Reading a nanobody interface one substitution at a time

The target is a bacterial protein of the DUF1877 family, and the sequence used here may be just one domain of it. The binder is a nanobody of 121 residues, numbered sequentially along its chain rather than by an antibody scheme.

Target sequence: MGIYCLFRPTKEEEAEKIRQNPDLTASLFYISPEIVRDDVYSIEKAWDNLHLLLTGEYTGIYCDNPGETPLEKAIMGGEEIGEALDYGPPRWLTPSEVVEILNVLSEISEKDLAKRVNDAFLAMTDLSYRNEKDVISYLTWAFTTMRDYYKLAADNAQGMLIMLS

Starting nanobody: QVQLVESGGGSVQAGGSLRLSCAASGYTDSISLMAWFRQAPGKGDERVAVIKTSNGRTNYADSVKGRFTISQDNAKNTVYLQMNSLKPEDTALYYCASTSFKNGEWTFGNWGQGTQVTVSS

Modelled complex:
Amino acid sequence: MGIYCLFRPTKEEEAEKIRQNPDLTASLFYISPEIVRDDVYSIEKAWDNLHLLLTGEYTGIYCDNPGETPLEKAIMGGEEIGEALDYGPPRWLTPSEVVEILNVLSEISEKDLAKRVNDAFLAMTDLSYRNEKDVISYLTWAFTTMRDYYKLAADNAQGMLIMLS
Amino acid sequence: QVQLVESGGGSVQAGGSLRLSCAASGYTDSISLMAWFRQAPGKGDERVAVIKTSNGRTNYADSVKGRFTISQDNAKNTVYLQMNSLKPEDTALYYCASTSFKNGEWTFGNWGQGTQVTVSS
């Protein structure tokens, strides 16, 4: 079993509701303890290795020093909001931060991303025993999927809630 | 060029502790990450612990979480691995490595020669 990274394109007023009423936090992500809402999206377990690939930063479940650049914010940025669930509280990115992040993610081609997956990177991950083509496919899927989530939010003038689950 | 020299290995009974050191010299400004790896007999290399030298952030293999601690002394260009509650399966050649991350690209700096750790039951 592993920890998933969840993304929820979210209107600013919904984020404000959980700032005011932290008890509502889980209801923005789950229908029930075992069922994620239809408007919640995932890059599954890829989050920490993708963050490392893009930024050169390791992170833990409880990030003490959130990133300042758009690439650093894409997975681990944002203001803590609401209440802590199993793996900490969600993090909130404003609509303007979503647009900024989307722009930076859109500058990285799949070819550029694949070039970053090399022996030096793999040695620093928990993926070192996997076939390189499989790792490239896995991280490329996670990257393009995450970029599409940011595009969805940006197209609707929404912010983003990010939570480890 | 970066040169890495490990020290602090040895023999210890299960439940004991050891502290490994990895001293870096040469063009150490190029180092972004320092890592400890181990190679047990008949097994592949395992990344044990990593530290980002600029901010002190760490990452650990599941097999050593809670027992091992990586740390650094930037004034001495040295990283340490404090190994507590040692088990026979921790027996391995321990070595350090450096990598660089610049402009989205990862490159190796260098590898140490390693220091043997033997844990007897």

The site on the target has two main parts. One runs from helical L52 through T55 into a loop bearing G56, E57 and Y58, with N65 further along. The other is a mostly helical stretch from K115 to T125 that includes R116, N118, A120, F121, A123 and M124. The nanobody meets them with its three binding loops, CDR1, CDR2 and CDR3, and some framework residues.

Every structure and binding effect described here is computed, and none is measured. Each round makes one or more substitutions in the template, meaning the best design so far, and compares the result with it.

Which label fits W106->M in the nanobody's CDR3: beneficial, detrimental or neutral?

Prediction: detrimental. The tryptophan lies against target L52, G56, A120, F121 and M124, while its backbone hydrogen bonds to N118. With methionine, no reliable bound arrangement emerges. A thin, flexible chain probably cannot replace a flat ring that bridges both parts of the site. The template stays.

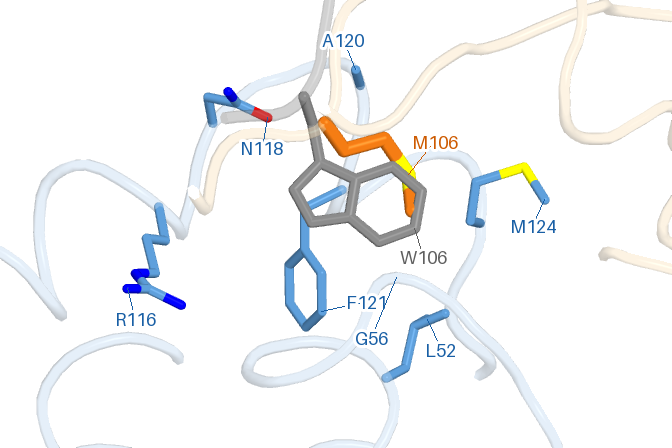
W106->M near target L52, A120, F121 and M124, with the old side chain gray, the new one orange and the target's residues blue. These views use one predicted model apiece and draw its polar contacts as dashes; the description keeps to bonds found in a majority of the models.

Is a variant with both W106->F and F108->V in CDR3 the better binder?

Prediction: yes, better. F106 retains target L52, G56, A120 and F121 and the backbone bond to N118, though it gives up M124. Position 108, which reached target D119, A120 and A123, now touches only A120. Nanobody R47 also loses target T125, and V50 loses M124. These shrinking contacts do not explain the gain, and this round cannot divide the credit. Both substitutions enter the template.

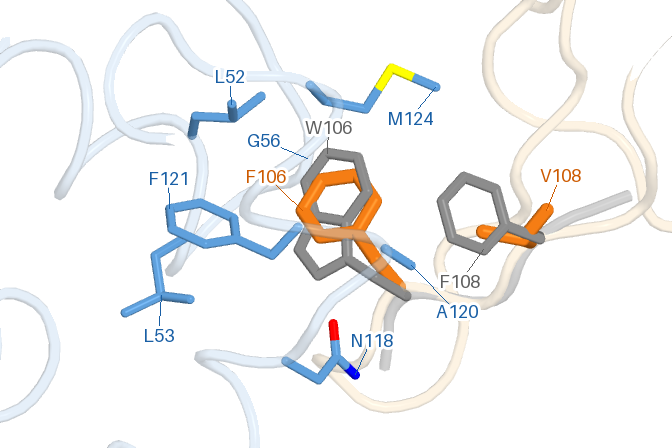
W106->F and F108->V, with target L52, N118, A120, F121 and M124.

Does N59->Q in CDR2 make a weaker or stronger partner for the target?

Prediction: much weaker, it appears. The asparagine rests against target Y58, and the glutamine variant cannot be docked with confidence. Both side chains end in an amide, so the extra length may be more than this spot accommodates. N59 is kept.

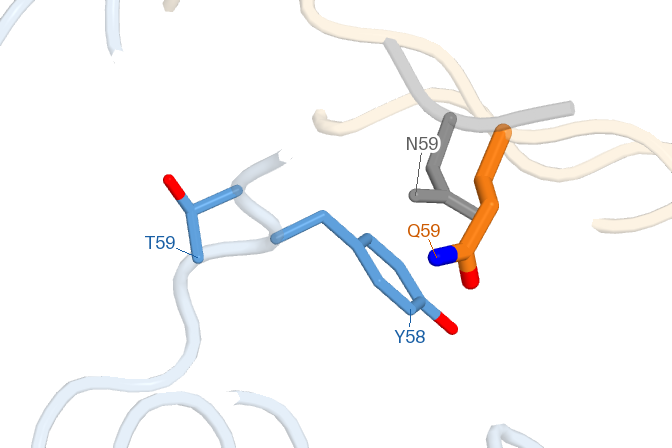
N59->Q beside target Y58 and T59.

Does R57->S in CDR2 favour binding or disfavour it?

Prediction: strongly disfavours it. The arginine forms a salt bridge with target E57, lies along target N65 and hydrogen bonds to that residue's backbone. The serine variant yields no dependable complex, plausibly because serine has neither the charge nor the reach. The template is unchanged.

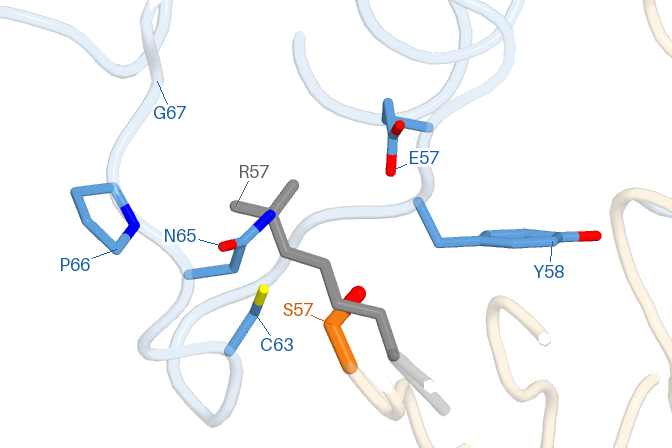
R57->S with target E57, Y58 and N65.

Does combining K52->Y in CDR2 with T107->I in CDR3 improve binding, or is it a liability?

Prediction: it's a serious liability. The lysine lies against target E57 and pairs with its charge, whereas the threonine only grazes target A120. With both replaced, the binding mode is uncertain. Losing the salt bridge is a natural suspect, but neither substitution is tested alone. Both are dropped.

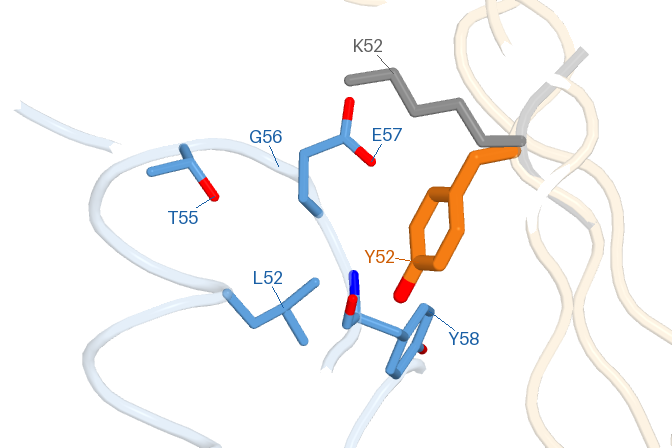
K52->Y, with the variant laid onto the earlier design's pose, near target G56, E57 and Y58.

Is A35->Q, in CDR1, best called beneficial, detrimental or neutral?

Prediction: highly detrimental. The alanine's methyl group touches target M124, and glutamine leaves the nanobody without a convincing placement. A longer, polar side chain may crowd this nonpolar contact or bury an amide without partners. A35 remains.

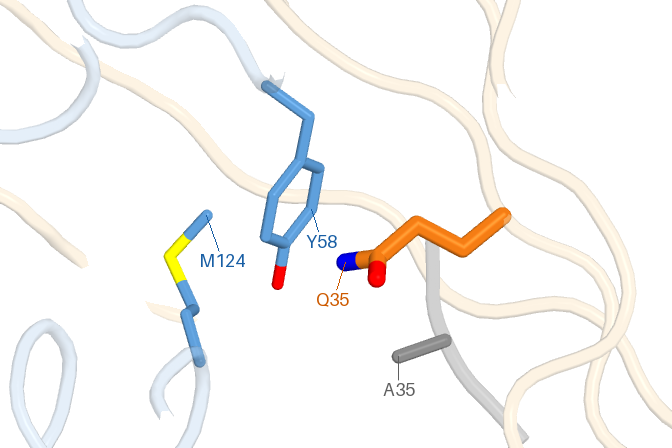
A35->Q with target Y58 and M124.

Is the variant with L33->F in CDR1 the better binder?

Prediction: yes, better. In the template, leucine touches only target Y58, while phenylalanine spans G56, Y58 and M124. Nanobody V50 and F106 regain M124, although A35 loses it and F106 lets go of target G56. The broader ring seems to fill the space between the target's loop and helix more completely. F33 joins the template.

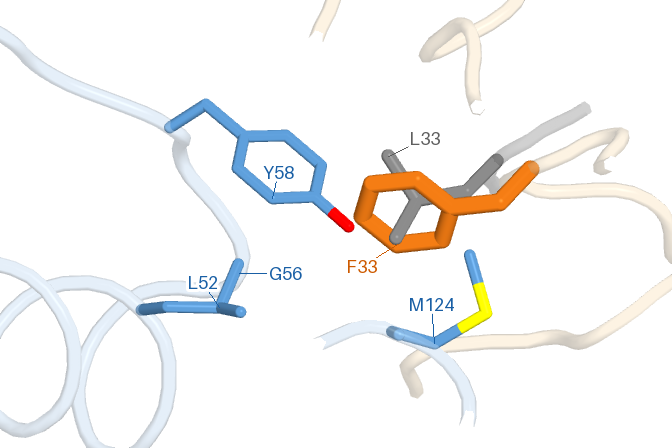
L33->F among target L52, G56, Y58 and M124.

Does G104->L in CDR3 give the target a weaker or stronger partner?

Prediction: weaker, it appears. Glycine only brushes target L53 and R116. Leucine makes real contact with R116, but nanobody R47 comes away from target M124. An added contact need not be a net gain, and the loop may depend on glycine's small size or backbone freedom. G104 stays.

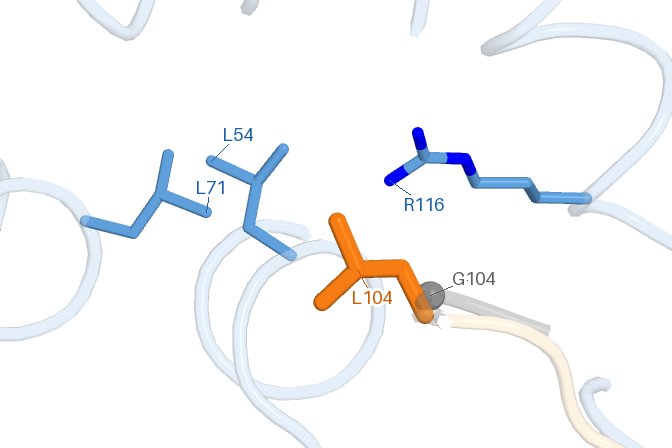
G104->L near target L54, L71 and R116.

Do G104->P and E105->N together, both in CDR3, favour binding or disfavour it?

Prediction: they strongly disfavour it. The original residues are marginal to the interface, with glycine skimming target L53 and R116 and glutamate skimming N118, yet the variant has no trustworthy bound structure. Proline's rigid backbone could distort the loop, though the asparagine's share is unknown. Neither is adopted.

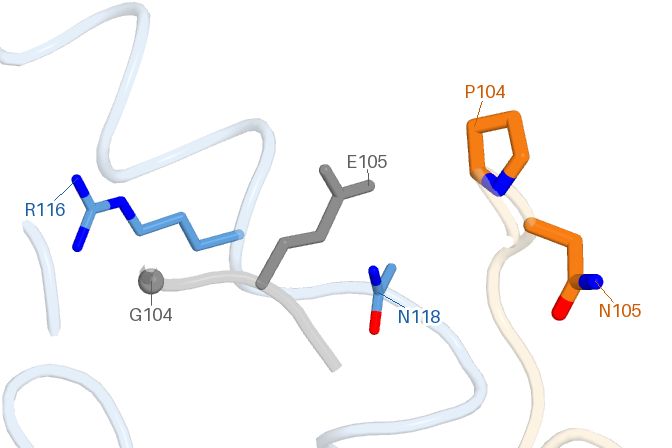
G104->P and E105->N, with the variant laid onto the earlier design's pose, beside target R116 and N118.

Does F101->L in CDR3 improve binding, or is it a liability?

Prediction: it's a liability. Phenylalanine covers target T55 and G56, while leucine scarcely reaches G56. Nanobody R47, V50 and F106 all lose target M124 too. Glycine leaves the target's backbone exposed, and a flat ring probably lies on such a surface better than a branched chain does. F101 is retained.

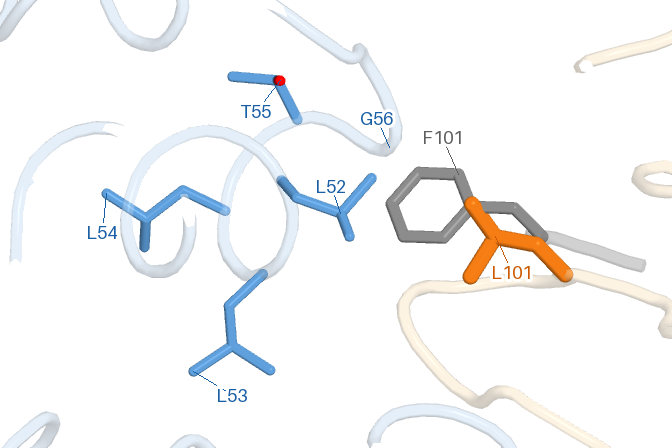
F101->L against the target stretch from L52 to G56.

Which label suits V50->F in CDR2 combined with F101->D in CDR3: beneficial, detrimental or neutral?

Prediction: very detrimental. The valine sits against target Y58 and M124, the phenylalanine against T55 and G56, and the double variant finds no credible fit. A ring at 50 might overfill its space, and aspartate at 101 puts a charge where a nonpolar face was. Either or both could be responsible, and the template stands.

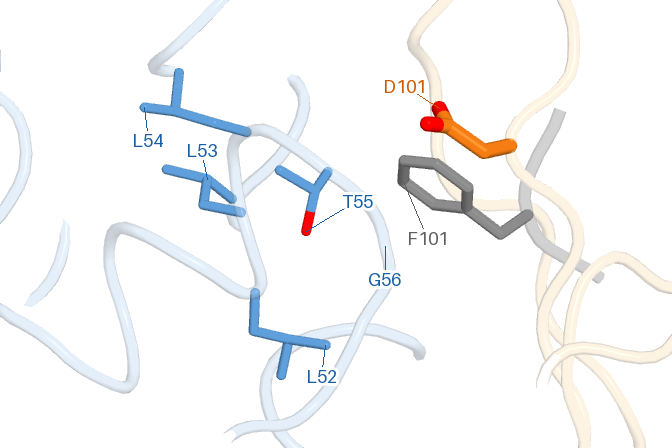
F101->D with target L52, T55 and G56.

Is the variant carrying E105->I in CDR3 the better binder?

Prediction: yes, better. Glutamate makes only glancing contact with target N118, whereas isoleucine settles against target R116. An acid might look like the natural neighbour for arginine, but this glutamate forms no salt bridge with it. Arginine also has a hydrocarbon stem, which likely gives isoleucine a surface to lean on. I105 is carried forward.

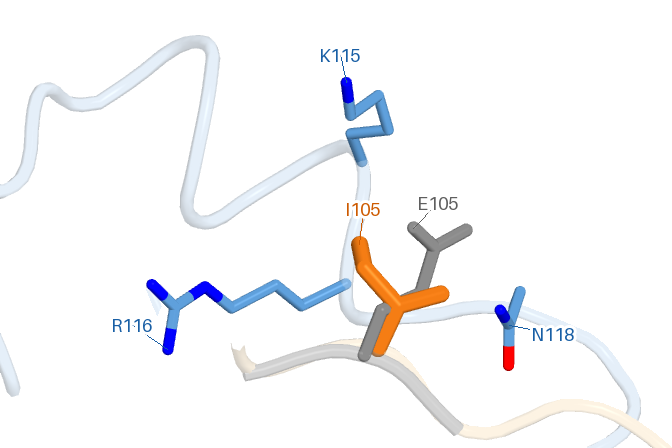
E105->I near target K115, R116 and N118.

Does F106->L in CDR3 make the nanobody a weaker or stronger partner?

Prediction: weaker, it appears. Leucine preserves the backbone bond to target N118 and the contact with F121, but loses L52, A120 and M124. Nanobody A35 regains M124, apparently without making up the difference. As with methionine, a nonpolar side chain without a ring seems insufficient here. F106 stays.

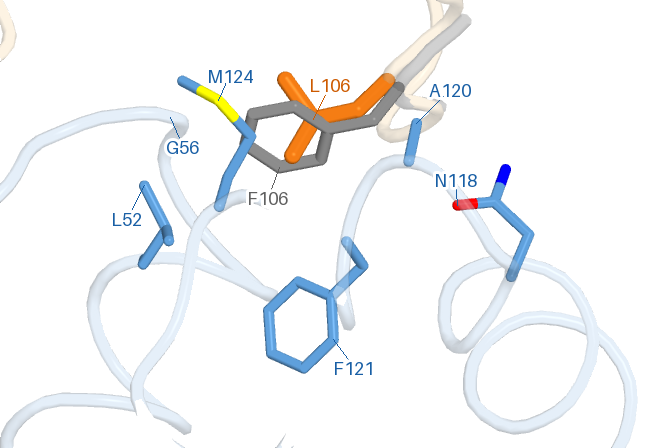
F106->L with target L52, N118, A120, F121 and M124.

Does R57->S in CDR2, now made in the current template, favour binding or disfavour it?

Prediction: disfavours it. Arginine again holds target E57 through a salt bridge and N65 through side-chain contact and a hydrogen bond, while serine keeps no lasting contact with the target. The penalty is smaller than before, perhaps because the improved interface elsewhere holds the nanobody in place. R57 is kept.

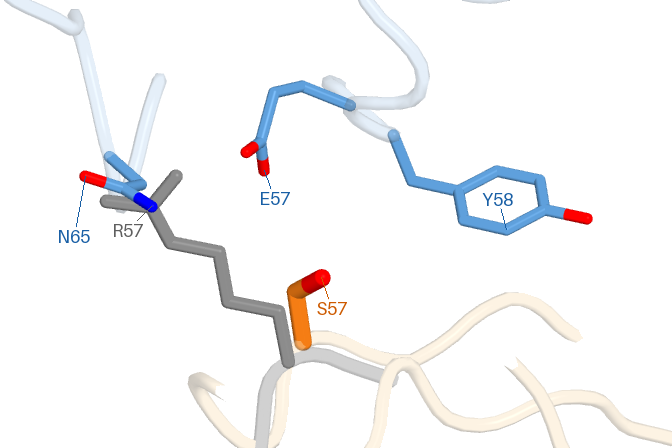
R57->S beside target E57, Y58 and N65.

Does F106->W, restoring the original CDR3 residue, improve binding, or is it a liability?

Prediction: it's a liability. Both rings contact target L52, A120, F121 and M124, the backbone bond to N118 persists, and nanobody A35 even picks up M124. The contacts do not account for the decline, though the bulkier ring may fit less comfortably. With V108 held constant, this round isolates a preference for phenylalanine, which remains in the template.

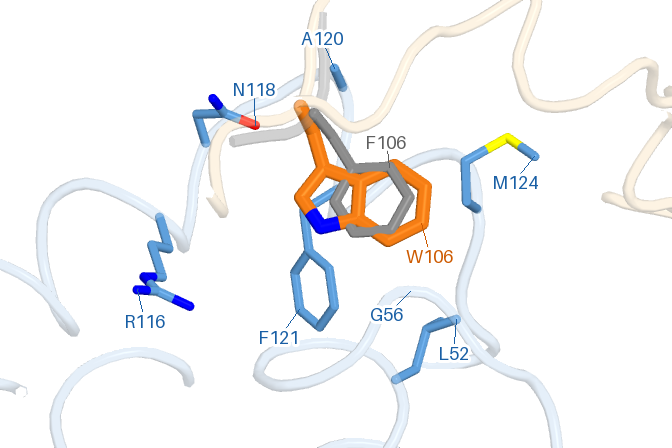
F106->W among target L52, N118, A120, F121 and M124.

Should T99->V in CDR3 be labelled beneficial, detrimental or neutral?

Prediction: beneficial. Both residues touch target M124, and they have nearly the same shape. Valine carries a methyl where threonine has a hydroxyl, so the gain presumably comes from a better chemical match with the nonpolar methionine. V99 enters the template.

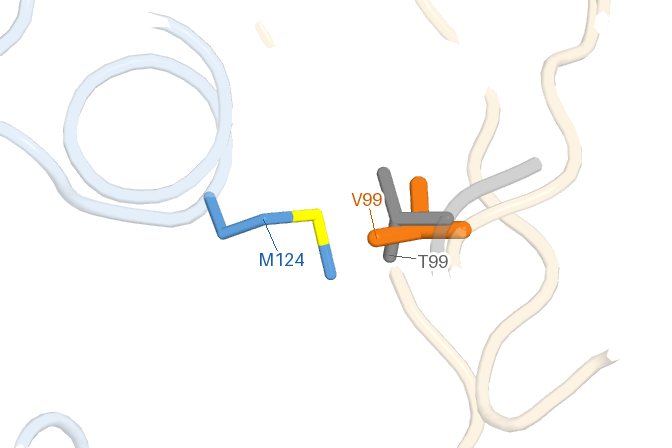
T99->V next to target M124.

Is the variant with F33->I in CDR1 the better binder?

Prediction: no, worse. Isoleucine holds target M124 but loses the ring's contacts with G56 and Y58. Nanobody F106 trades target M124 for G56, and I105 loses R116. Like leucine, isoleucine seems too small to span this space. F33 stays.

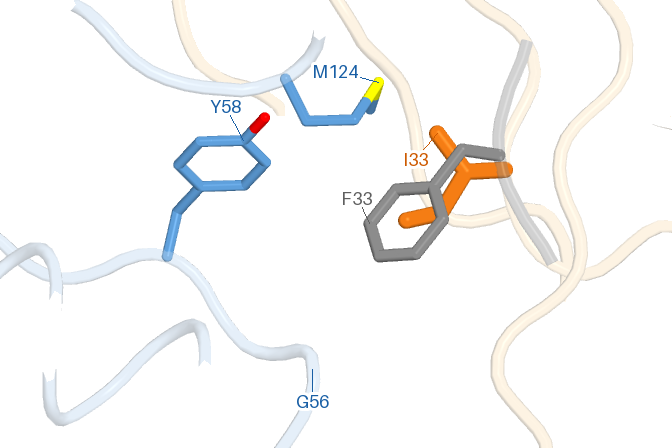
F33->I with target G56, Y58 and M124.

Do K52->M in CDR2 and F101->P in CDR3 together make a weaker or stronger partner?

Prediction: much weaker, it appears. Methionine touches target E57 and Y58 but cannot form lysine's salt bridge to E57 or its hydrogen bond to the G56 backbone. Proline loses target T55 and hardly meets G56. Nanobody N55 loses its hydrogen bond to target E57, N59 leaves Y58, R47 shifts from M124 to A123, and F33 gains L52. The hold on the target's loop seems to loosen, but the blame cannot be split. Both substitutions are dropped.

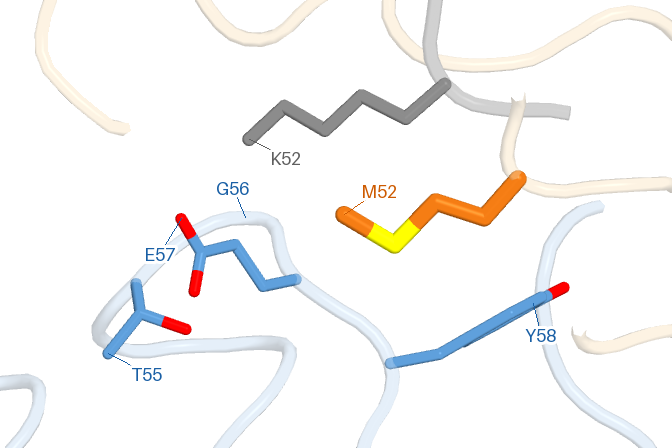
K52->M near target T55, G56, E57 and Y58.

The best design overall carries L33->F, T99->V, E105->I, W106->F and F108->V. It is predicted to bind far better than the starting nanobody, and its interface is modelled with confidence.

Final nanobody: QVQLVESGGGSVQAGGSLRLSCAASGYTDSISFMAWFRQAPGKGDERVAVIKTSNGRTNYADSVKGRFTISQDNAKNTVYLQMNSLKPEDTALYYCASVSFKNGIFTVGNWGQGTQVTVSS

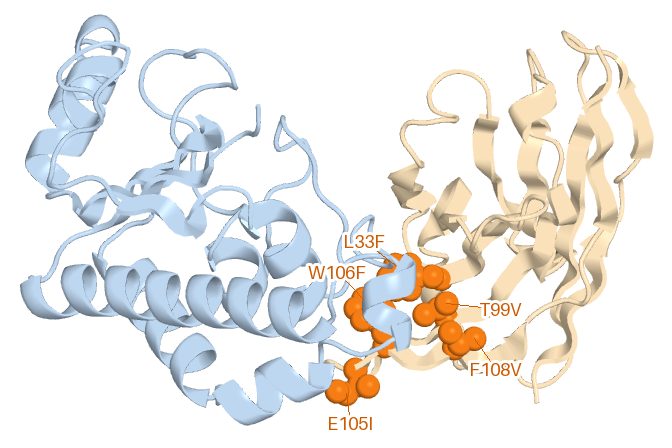
The whole final complex, with the target pale blue, the nanobody pale orange and the side chains that differ from the start as orange spheres.

The predictions favour a closely fitted nonpolar surface around target M124 and its neighbours. Phenylalanine is the preferred residue among those tried at three nanobody positions: 33, spanning target G56, Y58 and M124; 101, covering T55 and G56; and 106, meeting L52, A120, F121 and M124 while its backbone bonds to N118. Valine at 99 suits M124, and isoleucine at 105 rests against target K115 and R116. V50 and V108 complete this surface, though neither is tested alone.

Around the target's acidic E57, the predictions favour keeping the polar residues of CDR2. Nanobody K52 supplies a salt bridge and N55 a hydrogen bond, although K52 is only ever replaced alongside another residue and N55 is untested. N59 sits against target Y58. Arginine beats serine at 57 in both comparisons, even though the final model shows it touching only target N65.

The changes to avoid, on these predictions, are aliphatic replacements for the three phenylalanines, tryptophan at 106, removal of CDR2's positive charges, and larger side chains at A35, N59 or G104.